# Antibody substitutions at the surface of SdhE

The target was SdhE, an FAD assembly factor from Halomonadaceae. The site was a mostly helical surface that mixed exposed hydrophobic side chains with charged and polar ones, and the binder was an antibody Fv.

Target sequence: MWELDLLLIPFLEHCFDHLDSEDQKAYRLLIEGEDQDLFAWLMRREQPEDPAFHRIVRLIQEHAENADNDPRRPV

Starting Fv: VH: QVQLVQSGAEVKKPGSSVKVSCKASGYTFGTDIVHWVRQAPGQGLEWMGIILASNGVIYYNQRFKGRVTITADESTSTAYMELSSLRSEDTAVYYCARNDLFDVSEVYWGQGTLVTVSS VL: DIVMTQTPLSLSVTPGQPASISCRSSQSLVGFEDENPLHWYLQKPGQSPQLLIYKASNRASGVPDRFSGSGSGTDFTLKISRVEAEDVGVYYCMQSVEIPFTFGQGTKLEIK

Every structure and binding effect here was a computed estimate and would need experiments to confirm it. Binder residues are marked heavy or light, and unmarked residues belong to SdhE. Numbering runs sequentially along each chain.

Design 1. Light F32Y added a hydroxyl to a CDR-L1 ring that lay against the target's M1, D35, Q36 and F39. Predicted affinity was essentially unaltered, so the starting Fv remained the running best. The tyrosine kept those neighbours and formed a hydrogen bond to D35. That bond may only have repaid the cost of taking both polar groups away from water.

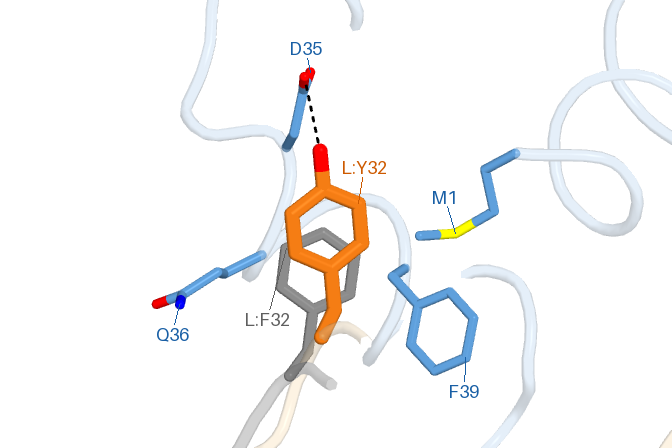
Light F32Y, with the old side chain in gray, the new one in orange, and target M1, D35, Q36 and F39 in blue. These views use one predicted model apiece and draw its polar contacts as dashes; the text goes by what most predictions agree on, which may be fewer bonds.

Design 2. Heavy T31Y, light S96R and light F101Y came together. Heavy T31 in CDR-H1 had touched E65, while in CDR-L3 light S96 had hydrogen-bonded to W2 through its backbone and light F101 had rested against W2. The trio likely made a far looser binder and was dropped. The complex could not be modelled reliably, so crowding by the larger side chains was only a possible explanation.

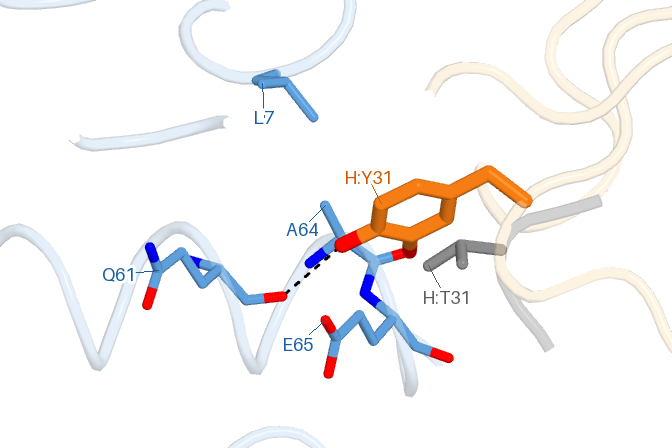
Heavy T31Y with target L7, Q61, A64 and E65.

Design 3. Heavy L52K and heavy N55Y in CDR-H2 joined light F101K. Heavy L52 had contacted L6, heavy N55 had grazed L6, P10, A64 and A67, and light F101 had met W2. Taking on these substitutions brought a predicted loss of binding, and they were set aside. No dependable placement emerged. Lysine is costly to bury and plausibly suited neither hydrophobic contact, though the tyrosine could also have contributed.

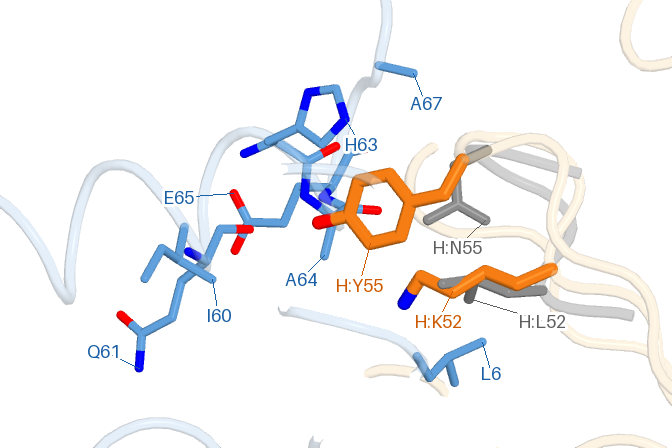
Heavy N55Y and heavy L52K overlaid on the earlier pose, near target L6, H63, A64 and A67.

Design 4. Heavy T31A trimmed the threonine beside E65 to a methyl group. Computed affinity was greatly improved, and this became the running best. The alanine only brushed A64 and E65, but heavy N55 now packed against P10 and heavy L101 reached W2. Removing a branched side chain probably let the neighbouring loops settle closer, so less contact at one position meant more elsewhere.

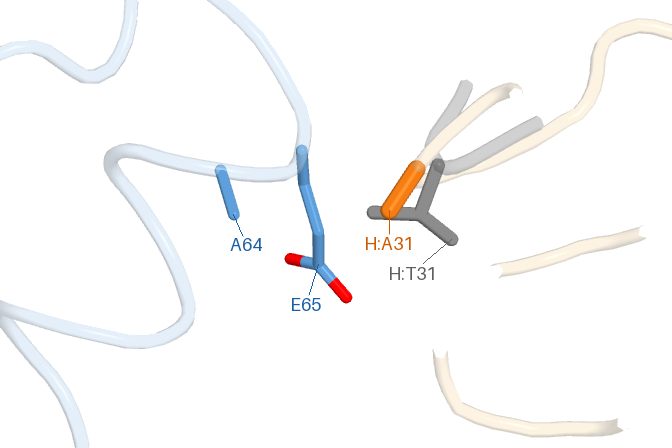
Heavy T31A beside target A64 and E65.

Design 5. Light P37Y replaced a CDR-L1 proline that had no consistent contact with SdhE. This likely made the binder looser than the running best, and the proline stayed. The tyrosine reached M1, light F32 met L4, and heavy N55 bonded to the L6 backbone, but heavy L101 lost W2 and light E35 lost F39. Proline restricts the backbone, and its support for the loop's shape may have been worth more than the added contacts.

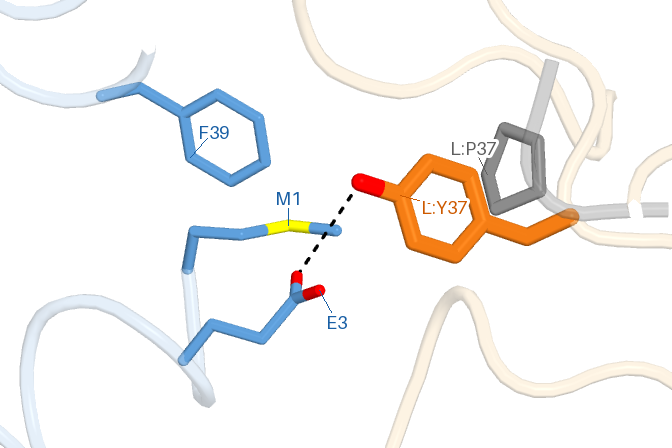
Light P37Y with target M1, E3 and F39.

Design 6. Heavy A31V, heavy I33V and light E33D altered residues at the fringe of the interface. Heavy A31 had skimmed A64 and E65, heavy I33 had skimmed L6, and light E33 had just reached Q36. The modelled result was a large loss of binding, and none was kept. Heavy V31 pressed against A64 and E65, while the other two stayed peripheral. Heavy Y59 and heavy E74 gained contacts, but heavy L52 lost A64, heavy F102 lost Q61 and light E35 lost F39. Restoring a branch at heavy 31 may have undone the benefit of alanine, although that substitution was not isolated.

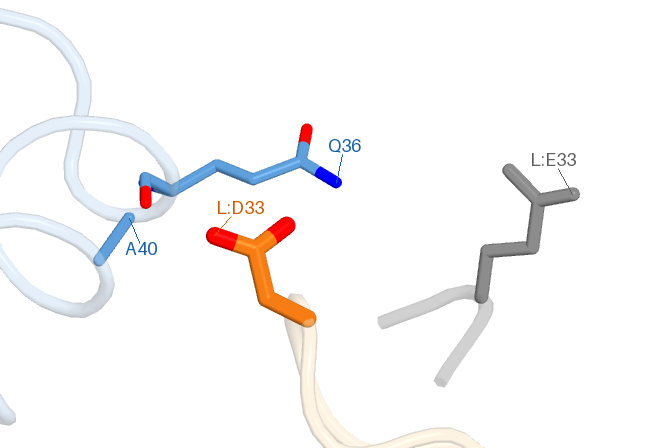
Light E33D near target Q36 and A40, with the old binder overlaid on the new pose.

Design 7. Heavy G30Y accompanied heavy L101F and heavy F102A in CDR-H3. The glycine had grazed A64 and E65, and the leucine had contacted W2, L7 and M43. The phenylalanine had spanned L7, M43, R44, Q61 and E65, with a backbone hydrogen bond to R45. Predicted affinity was compromised, so the running best stood. The antibody adopted a different pose, with heavy F101 on F39, A40 and R45, heavy A102 scarcely reaching Q36, and heavy Y30 without a lasting partner. The original CDR-H3 pair had probably anchored the loop on hydrophobic L7 and M43.

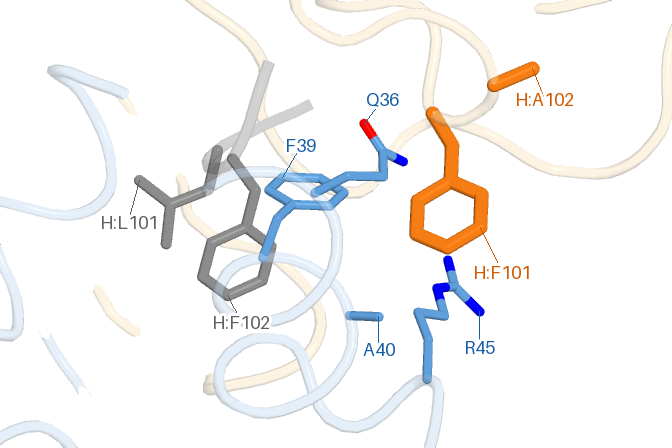
Heavy F102A and heavy L101F near target Q36, F39, A40 and R45, with the old binder overlaid on the new pose.

Design 8. Heavy I33L, heavy V57G and light F32L spread across three loops. Heavy I33 had brushed L6, heavy V57 had rested on P10, and light F32 had covered M1, D35, Q36 and F39. The combination likely made a tighter binder, and it became the running best. Heavy L33 now packed against W2, heavy G57 made only glancing contact with L6 and P10, and light L32 retained M1, D35 and F39. Light E35 lost F39, but heavy N55 gained H63, A64 and a hydrogen bond to the L6 backbone. Fuller coverage of W2 and more room for heavy N55 were plausible reasons, though the credit belonged to the set.

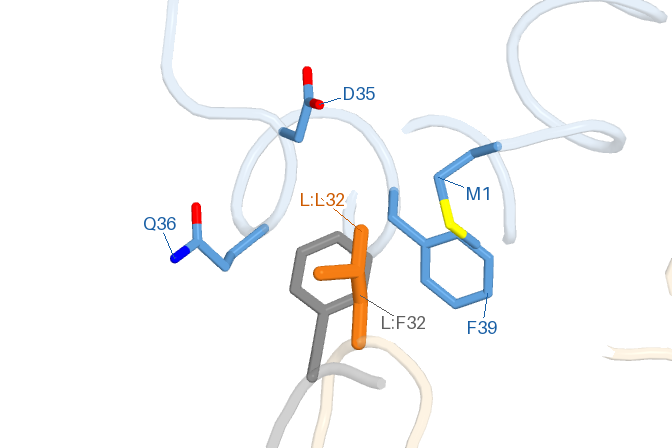
Light F32L among target M1, D35, Q36 and F39.

Design 9. Heavy A31V and light E33D returned, now with light L32F. Heavy A31 had lightly touched A64 and E65, and light L32 had contacted M1, D35 and F39. Light E33 by now lay against F39, A40 and R45, forming a salt bridge with the arginine. Adopting the set was predicted to cost binding, and it was discarded. The valine again pressed on A64 and E65, and the phenylalanine kept the leucine's partners. The shorter aspartate held the salt bridge but lost the packing. Elsewhere, heavy I50 lost W2, heavy S54 lost E65 and heavy F102 lost L7. Either bulk at heavy 31 or reduced reach at light 33 could have been responsible.

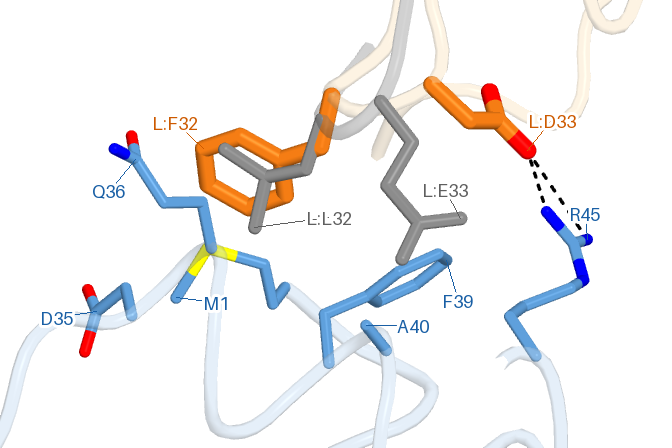
Light L32F and light E33D with target M1, D35, Q36, F39, A40 and R45.

Design 10. Heavy L52I swapped the leucine against A64 for its isomer. Computed affinity was severely compromised, and leucine was retained. There was no trustworthy pose from which to read new contacts. Isoleucine is similarly hydrophobic but branches nearer the backbone, which suggested that shape mattered here, either for fitting SdhE or for holding CDR-H2 in place.

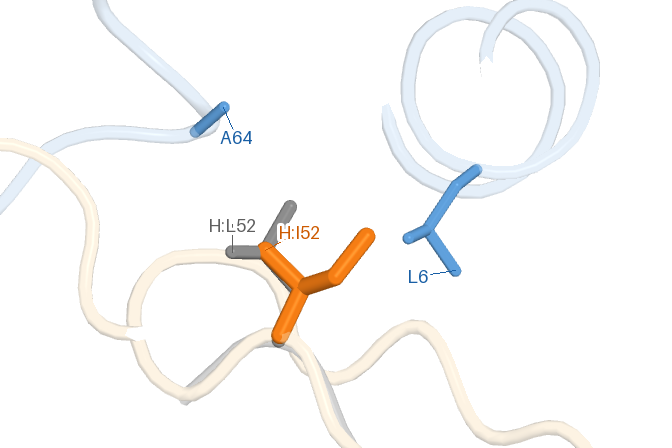
Heavy L52I overlaid on the earlier pose, beside target L6 and A64.

Design 11. Heavy A31W, heavy I50Y and light S96W introduced aromatic rings. The alanine had grazed A64 and E65, the isoleucine had packed against W2, and the serine's backbone had bonded to W2. This likely made the binder far looser than the running best, and it went no further. Its position on SdhE was uncertain. The rings may have overfilled the space around W2, the gap beside A64 and E65, or both.

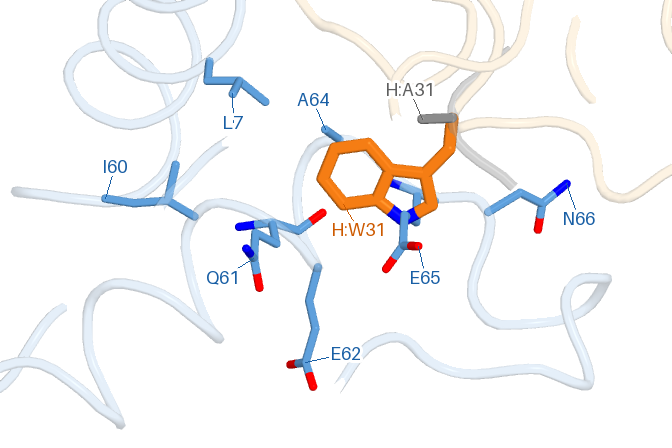
Heavy A31W overlaid on the earlier pose, near target L7, Q61, A64, E65 and N66.

Design 12. Heavy N55L replaced the asparagine that bonded to the L6 backbone and nestled against P10, H63 and A64. The expected result was a large loss of binding, so the asparagine stayed. No reliable complex was obtained. Leucine is similar in size, but its side chain cannot form hydrogen bonds, which pointed to the amide as an important tether.

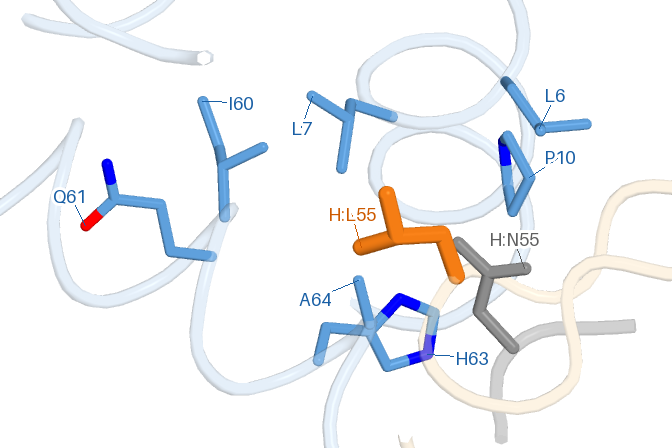
Heavy N55L overlaid on the earlier pose, near target L6, P10, H63 and A64.

Design 13. Light E98G removed a CDR-L3 side chain that had only a faint contact with W2. Predicted affinity was about the same, and the running best was kept. The glycine had no persistent contact with SdhE. The glutamate had apparently contributed little, despite sitting among residues that held W2.

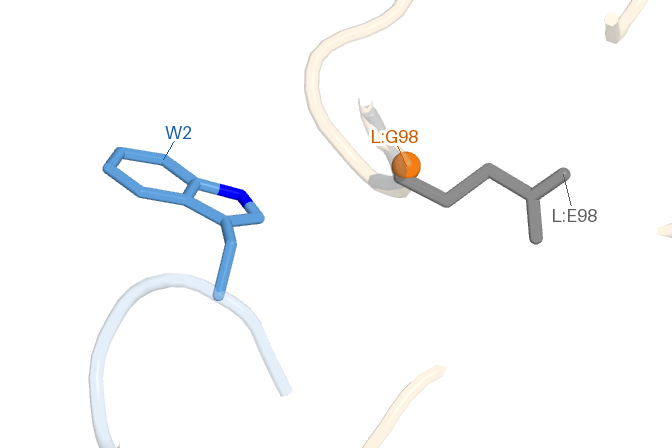
Light E98G beside target W2.

Design 14. Heavy N55H, heavy L101V and light E35D were combined. Heavy N55 had linked the L6 backbone with P10, H63 and A64, heavy L101 had touched W2, L7 and M43, and light E35 no longer had a steady partner. The result was likely a looser binder and was not carried forward. The histidine kept only H63, the valine just grazed L6 and M43, and the aspartate remained unengaged. Heavy A31 and heavy F102 gained packing around A64, but heavy F102 lost E65 and heavy Y59 lost its hydrogen bond to D5. The missing backbone bond and the valine's shorter reach were both plausible causes.

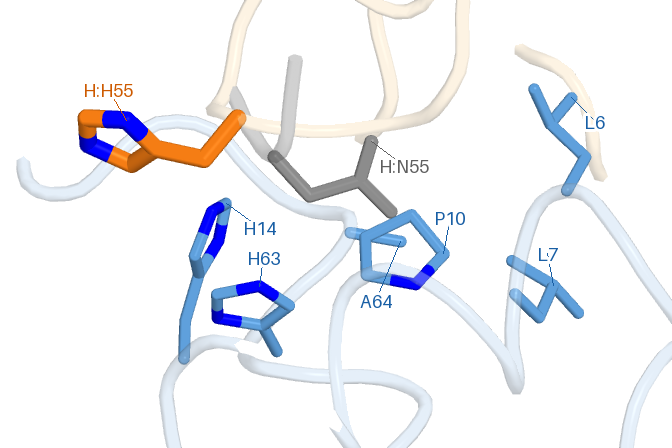
Heavy N55H with target L6, L7, P10, H14, H63 and A64.

Design 15. Heavy S54N enlarged a CDR-H2 serine that touched A64 and E65 and hydrogen-bonded to the N66 backbone. Taking it on brought no appreciable change in predicted binding, and the serine stayed. The asparagine preserved the packing without the hydrogen bond, suggesting that this bond was dispensable.

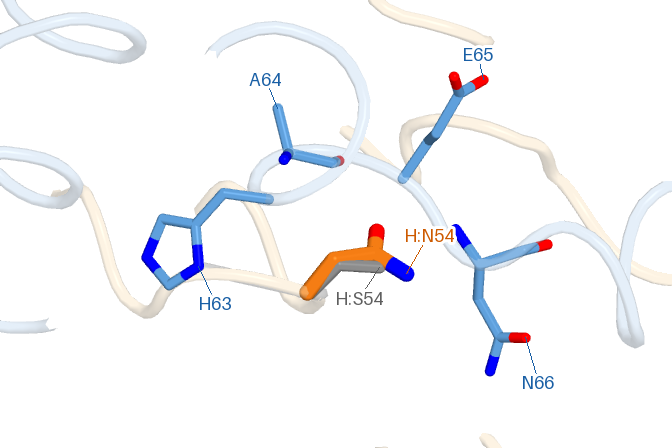
Heavy S54N with target H63, A64, E65 and N66.

The overall best was design 8, carrying heavy T31A, heavy I33L, heavy V57G and light F32L. It was predicted to bind far better than the starting Fv, with moderate confidence in the modelled interface.

Final Fv: VH: QVQLVQSGAEVKKPGSSVKVSCKASGYTFGADLVHWVRQAPGQGLEWMGIILASNGGIYYNQRFKGRVTITADESTSTAYMELSSLRSEDTAVYYCARNDLFDVSEVYWGQGTLVTVSS VL: DIVMTQTPLSLSVTPGQPASISCRSSQSLVGLEDENPLHWYLQKPGQSPQLLIYKASNRASGVPDRFSGSGSGTDFTLKISRVEAEDVGVYYCMQSVEIPFTFGQGTKLEIK

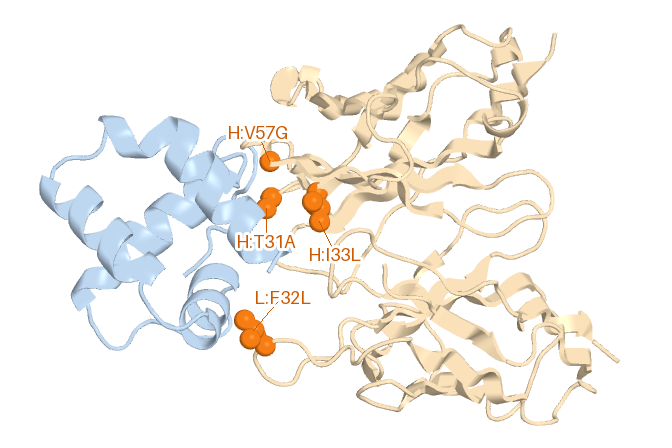
The whole final complex, with SdhE in pale blue, the binder in pale orange, and side chains that differ from the start as orange spheres.

The predictions favored a binder that surrounded the target's W2 with hydrophobic side chains: heavy L33, heavy I50, heavy Y59, heavy L101, light I99 and light F101, backed by a backbone hydrogen bond from light S96. They also favored leucine and phenylalanine at heavy 101 and 102 to cover L7 and M43. The clearest individual preferences were near A64, with a small alanine at heavy 31, leucine over isoleucine at heavy 52, and a hydrogen-bonding asparagine at heavy 55. Glycine at heavy 57, leucine at light 32 against M1 and F39, and glutamate at light 33 reaching F39 and R45 were supported only by combined substitutions.

The combinations to avoid, by these predictions, put bulk at heavy 31, placed larger or positively charged residues around W2, or shortened the CDR-H3 side chains. Tyrosine in place of light P37 was also disfavored, while light 98 and heavy 54 tolerated the substitutions tried. Across the series, added contact alone did not ensure tighter predicted binding, and the fit of each side chain with its neighbours appeared to matter more.